# Shaping a minibinder against a gamma-glutamylcyclotransferase family protein

The target is a gamma-glutamylcyclotransferase family protein from Gammaproteobacteria. Its site spans helices and loops bearing aromatic, polar and charged side chains.

Target sequence: MCNKNRGVRSMTNPTMHQVFVYGTLKRGCYNHSWLQSAKGYPAIAKQIDLYAGPHYPFAIRGQGQAKGEVYEVNEAILKKLDDLEGHPHYYHRELTSVIVDSKAIEAWIYLNDKAYSYPRIANGDWQPS

Starting binder, 77 residues: DEEDIENMSVDELKKEIERMIEELRDYMTEEQVEQLERAIASAYEQGDEDFLRRILRQLEIYDRYIEEEEEADAESQ

Predicted complex (target, then binder):
Amino acid sequence: MCNKNRGVRSMTNPTMHQVFVYGTLKRGCYNHSWLQSAKGYPAIAKQIDLYAGPHYPFAIRGQGQAKGEVYEVNEAILKKLDDLEGHPHYYHRELTSVIVDSKAIEAWIYLNDKAYSYPRIANGDWQPS
Amino acid sequence: DEEDIENMSVDELKKEIERMIEELRDYMTEEQVEQLERAIASAYEQGDEDFLRRILRQLEIYDRYIEEEEEADAESQ
């Protein structure tokens, strides 16, 4: 007989987060190891415009799409990503809709208004130099 | 610390970043190191202090997390 606190909640898990990355955290880029062994999937962030900073991109809300990857991370990794991105002062994160395998999910994205200082990336696909 | 980084010249930033990369080399792939070194060289030539300060801060944070991971592993045996 299960009780209320029972086997249903015996494995309460830490909060997990979905994070959409479009820059130096992507597979093959120099910050990717900050994601440790998290699983990642190709994703498209809708209504996001990317801009080409000299060394890394900036994202803002707009009418375009951003090509990137979504990762499921725990609270510890999210805190490390916040430190990497200088949240909330340099980049700030917001929830946004991303498409994974033709399905919409919510994921964190790091945004920065410095984007307006740089050229737009028309195809939404930033690659390192 | 943060105040020290804000007061560093472009030359001091580059030197300290190079030192940090050498300390962290075993925790990065050769491709990651090469990519980062190219970005640092470009930023130095352009006098891009903001990027160099950001990289140095990121490397110091990464180093701290590596130390925390190693301490946790040692305690778990």

Binder helix 3 lies along the target loop containing Tyr30, while helix 4 runs from target His55 and Tyr56 toward Trp34 and Lys80. All structures and binding effects here are computed rather than measured. Each variant is built from, and compared with, the current lead, the best design so far.

## Along helices 3 and 4

Gln35 to Asn with Tyr65 to Phe in the binder leaves predicted binding about as it is. Asn35 keeps the hydrogen bond to target Tyr30's backbone but loses the one to Gly28, and Phe65 holds target Trp34 while releasing Lys80 and Asp83. New hydrogen bonds from the binder to target Ser33 may compensate. Neither substitution is kept.

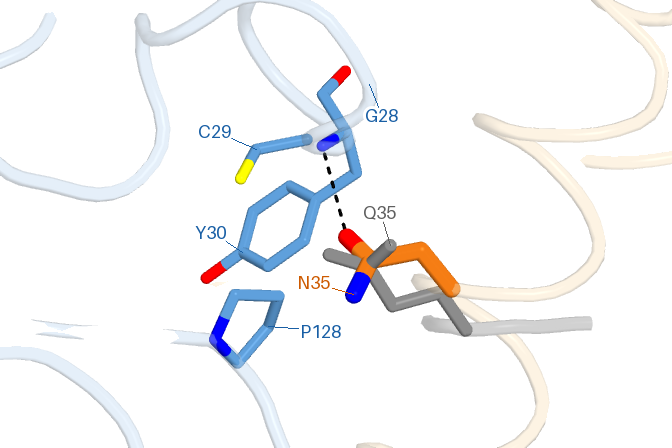
Binder Gln35 to Asn, old side chain gray and new orange, with target Gly28, Cys29, Tyr30 and Pro128 in blue. Here and below, any dashes link polar atoms that lie close in one sampled model; a bond that most other predictions lack is treated as absent in the text.

Here Phe51 to Gln and Arg54 to Ile are examined. Predicted binding is greatly diminished. In the lead, Phe51 rests against target His55 and Tyr56, and Arg54 forms a salt bridge with target Glu85. The variant cannot be placed reliably, perhaps because it removes both a ring and a complementary charge.

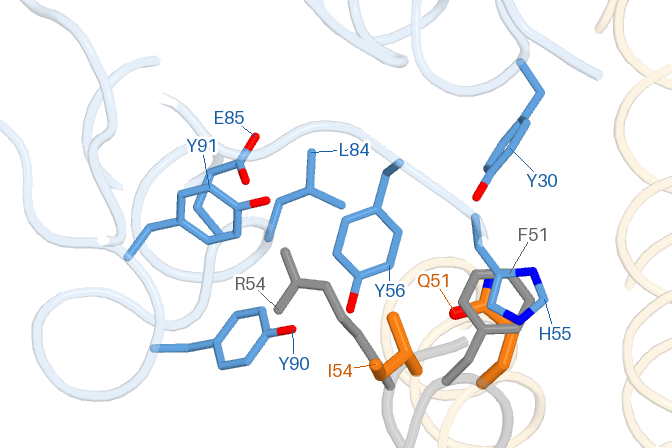
Binder Phe51 to Gln and Arg54 to Ile near target His55, Tyr56 and Glu85.

I'd call Ala39 to Glu with Tyr62 to Phe a winner for predicted binding. Ala39 only grazes target His55, whereas the longer glutamate hydrogen-bonds to it. Phe62 gives up tyrosine's hydrogen bond to target Ser33 but lies against Ser33 and Trp34. Either substitution could be responsible, and both enter the current lead.

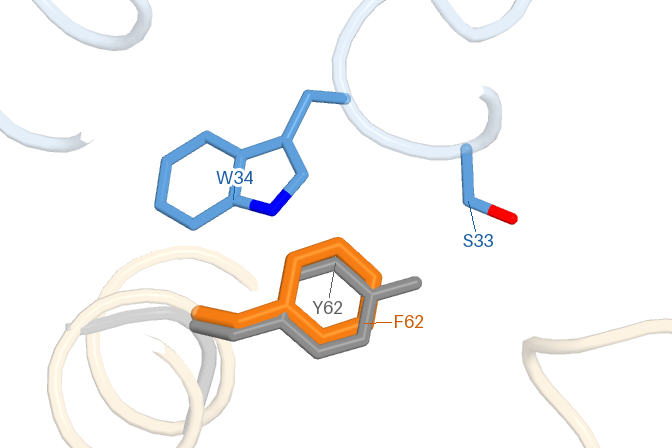
Binder Tyr62 to Phe beside target Ser33 and Trp34.

With Gln35 to His and Ile61 to Leu, modelled affinity appears much higher than the current lead's. His35 loses the hydrogen bond to target Gly28 but keeps the one to Tyr30's backbone, bringing a ring against Cys29, Tyr30 and Pro128. Leu61 retains target Trp34 and Asp83 and also reaches Leu84. A closer fit at either position may explain the gain, and both substitutions are carried forward.

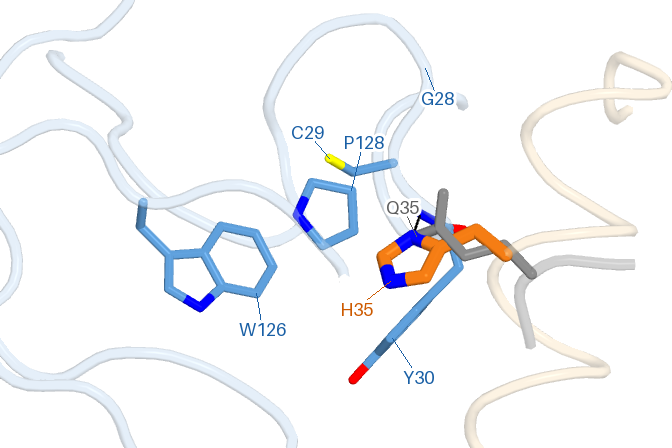
Binder Gln35 to His among target Gly28, Cys29, Tyr30, Trp126 and Pro128.

## Around target Ser33 and Trp34

Gln32 to Asn with Tyr65 to Leu in the binder weakens predicted binding. Asn32 still hydrogen-bonds to target Ser33 but no longer meets Gly28 and Cys29. Tyr65 spans target Trp34, Ile77 and Lys80, while the smaller leucine reaches only Trp34. Reduced packing is a plausible cause, though binder Arg54 also loses its salt bridge.

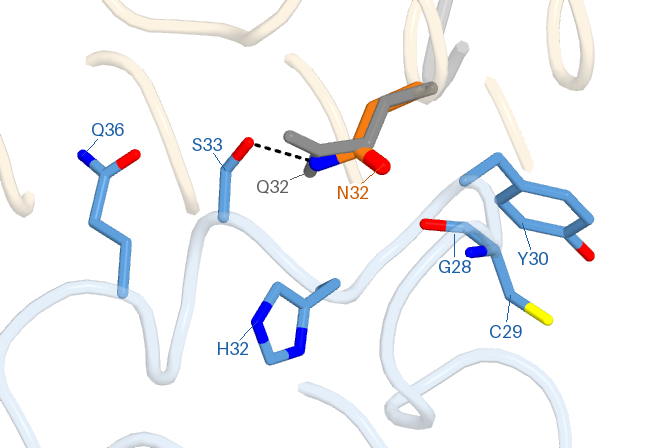
Binder Gln32 to Asn near target Gly28, Cys29 and Ser33.

Here Gln32 to Asn is paired with Thr29 to Glu. Computed binding is essentially unaffected, and the lead stands. Glu29 merely brushes target Ser33. Asn32 now stays against target Gly28 and Cys29, hydrogen-bonding to Gly28's backbone instead of Ser33. Asparagine can evidently be tolerated, which casts suspicion on Leu65 in the previous variant.

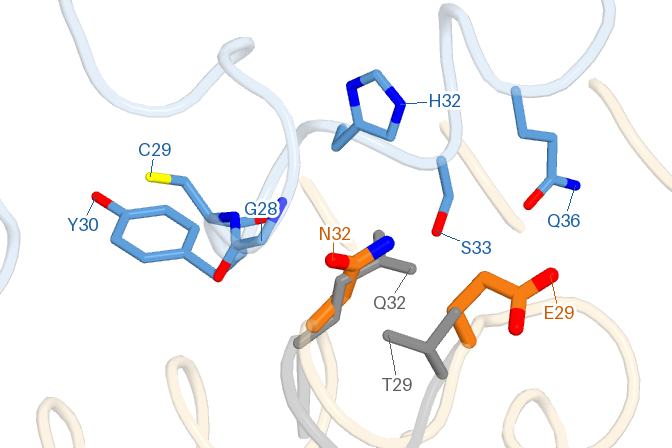
Binder Gln32 to Asn and Thr29 to Glu near target Gly28, Cys29, Ser33 and Gln36.

## Beside target His55

I'd call Asp26 to Pro with Ser42 to Lys neutral for predicted binding. Binder position 26 has no lasting target contact either way. Lys42 reaches further than serine, lying against target His55 and hydrogen-bonding to Pro54's backbone. The cost of ordering a flexible lysine may cancel that benefit, and neither substitution is adopted.

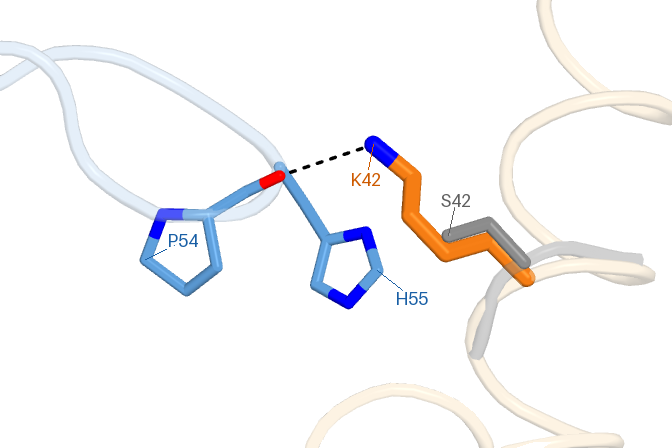
Binder Ser42 to Lys beside target Pro54 and His55.

With Ile40 to Val and Ala43 to Gly, expected affinity seems about the same. Binder position 40 does not steadily engage the target, and position 43 only skims target His55, so trimming them removes little interface. Binder Arg38 gains a hydrogen bond to target Ser129's backbone, but the lead is unchanged.

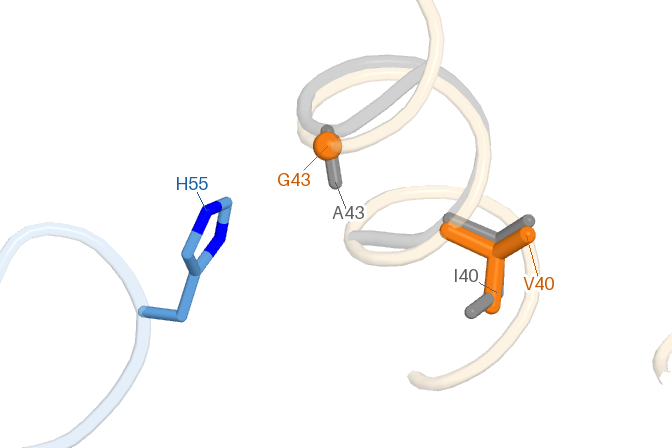
Binder Ile40 to Val and Ala43 to Gly with target His55.

## The face of helix 4

Arg54 to His with Leu61 to Asp in the binder sharply weakens predicted binding. His54 loses arginine's contacts with target Tyr56, Tyr90 and Glu85, and scarcely reaches Leu84. Asp61 keeps only target Trp34. A carboxylate probably suits this spot poorly, since the target offers hydrophobic side chains and the like-charged Asp83.

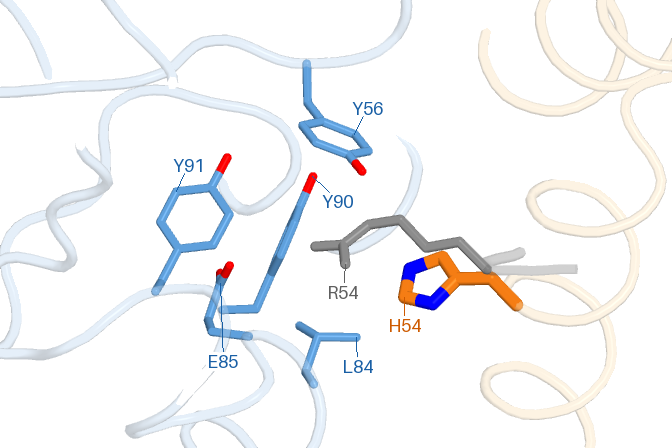
Binder Arg54 to His near target Tyr56, Leu84, Glu85 and Tyr90.

Here Leu61 to Ser and Phe62 to Glu are tested. Modelled binding falls steeply, and no dependable bound arrangement emerges. Both original side chains cover target Trp34, and a small polar residue beside a charged one is unlikely to shield that indole ring as well.

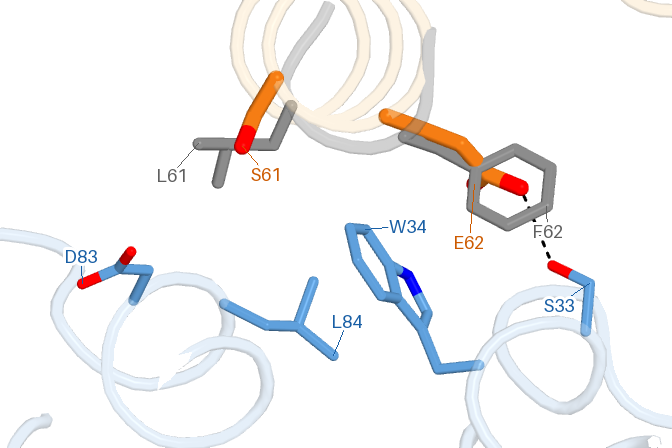
Binder Leu61 to Ser and Phe62 to Glu near target Ser33, Trp34, Asp83 and Leu84.

I'd call Tyr27 to Phe with Phe51 to Leu a heavy loser for predicted binding. Binder position 27 keeps its backbone hydrogen bond to target Ser33. Leu51 still touches target His55 and Tyr56 but misses Tyr30, which phenylalanine reaches. Hydrophobicity alone may therefore be insufficient at 51, although an effect of the lost Tyr27 hydroxyl cannot be excluded.

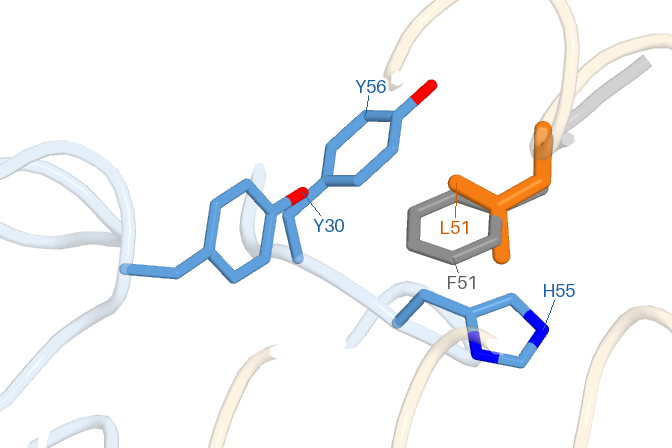
Binder Phe51 to Leu among target Tyr30, His55 and Tyr56.

With Phe51 to Asp and Gln58 to Val, computed affinity appears far lower. The variant has no trustworthy placement, so only the old contacts offer clues. Aspartate puts a charge where a ring meets target Tyr30, His55 and Tyr56. Valine's side chain cannot reproduce Gln58's hydrogen bonds to target Asn31 and Leu84's backbone.

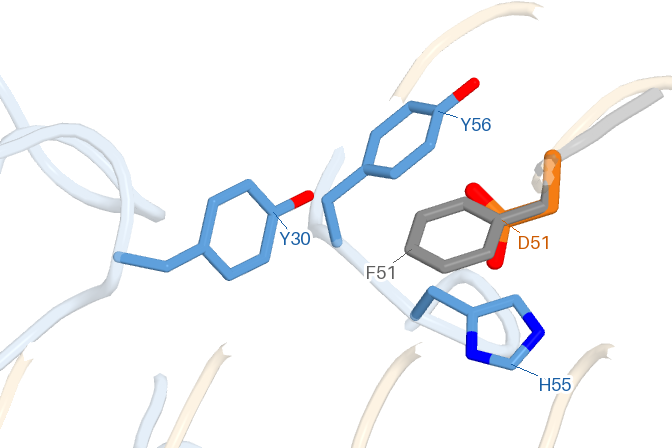
Binder Phe51 to Asp, overlaid on the earlier design's pose, with target Tyr30, His55 and Tyr56.

## Target Tyr30 and the surrounding surface

Gln32 to Asn with Glu39 to Tyr in the binder greatly weakens predicted binding. Glu39 hydrogen-bonds to target His55 and Ser129. Tyrosine bonds to that serine's backbone and adds packing against target Pro128, but loses the His55 bond. Binder Arg54's salt bridge disappears too. Since Asn32 is tolerated in another pairing, the bulky tyrosine is the likelier cause, though Asn32 also sheds packing here.

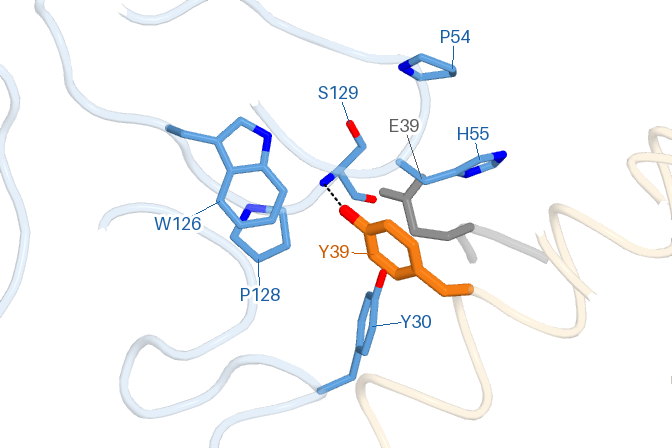
Binder Glu39 to Tyr near target Tyr30, His55, Pro128 and Ser129.

Here Tyr27 to Gln and Ile55 to Phe are examined. Expected binding is much diminished. Binder position 27 retains its backbone bond to target Ser33, and position 55 still meets target Tyr30. Despite some gains elsewhere, binder Arg54 loses its bridge to target Glu85, and binder Gln58 its bond to target Asn31. The larger ring may displace these neighbours.

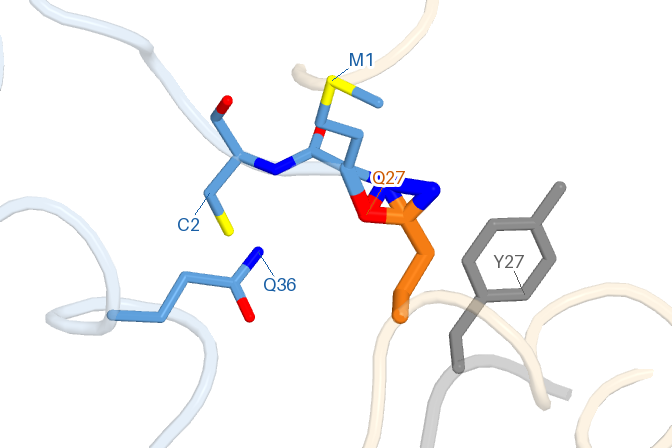
Binder Tyr27 to Gln with target Met1, Cys2 and Gln36.

I'd call Glu2 to Asp with Tyr65 to Phe neutral for modelled binding, and the lead stays. Binder position 2 makes no persistent target contact. Phe65 preserves the packing against target Trp34, Ile77 and Lys80. Together with the earlier phenylalanine and leucine variants, this suggests that the ring matters more than its hydroxyl.

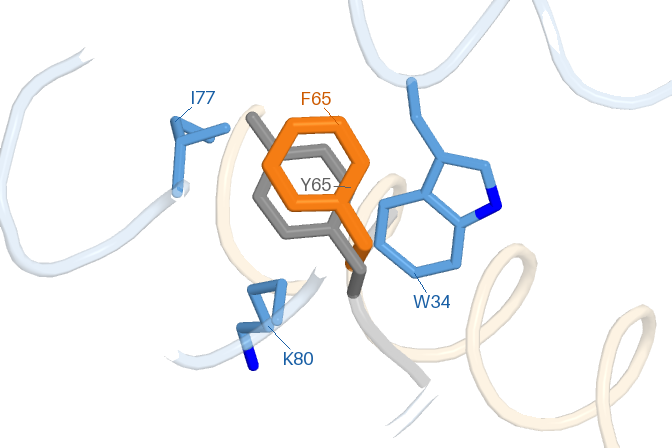
Binder Tyr65 to Phe beside target Trp34, Ile77 and Lys80.

With Ser42 to Ala and Ala43 to Met, predicted affinity looks much lower. Binder position 42 remains marginal, while Met43 now presses against target His55. Binder Glu39 loses its packing on that histidine, and binder Gln32 its packing on target Gly28 and Cys29. Since glycine is tolerated at 43, methionine may be crowding the interface.

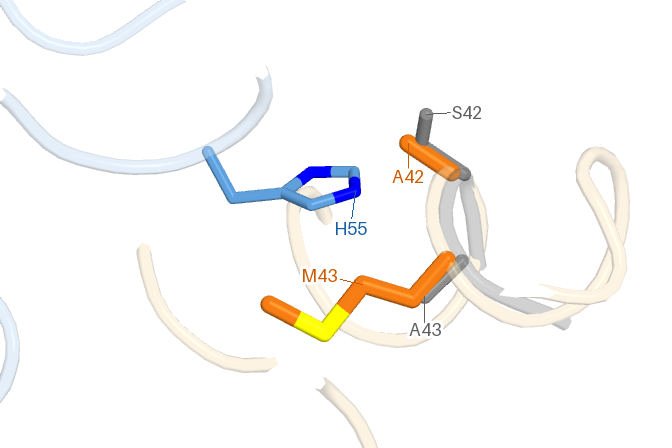
Binder Ser42 to Ala and Ala43 to Met beside target His55.

## The whole interface

The best design carries Gln35 to His, Ala39 to Glu, Ile61 to Leu and Tyr62 to Phe. Its interface is confidently modelled, and its predicted binding is far better than the starting design's.

Final sequence: DEEDIENMSVDELKKEIERMIEELRDYMTEEQVEHLEREIASAYEQGDEDFLRRILRQLELFDRYIEEEEEADAESQ

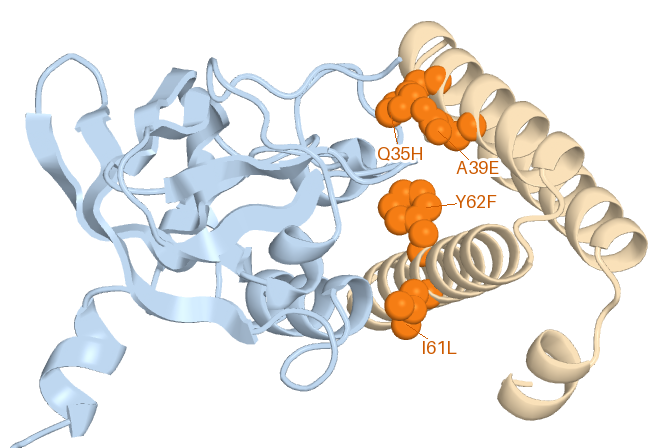
The final complex, target pale blue and binder pale orange, with side chains that differ from the start as orange spheres.

Because the substitutions come in pairs, individual preferences are inferences. On binder helix 3, the predictions favor histidine at 35 against the target's Tyr30 loop, glutamate at 39 to hydrogen-bond with target His55, and a small residue at 43.

On helix 4, they favor phenylalanine at 51 among the target's rings, arginine at 54 reaching target Glu85, a moderate-sized hydrophobe such as isoleucine at 55, and a hydrogen-bonding glutamine at 58. Target Trp34 is best covered by binder Leu61, Phe62 and an aromatic residue at 65.

The predictions disfavor polar or acidic replacements in the binder's hydrophobic patches at 51, 61 and 62, and excess bulk at 39, 43 or 55. An added contact appears to offer little when it disturbs those around it, particularly the salt bridge from binder Arg54 to target Glu85.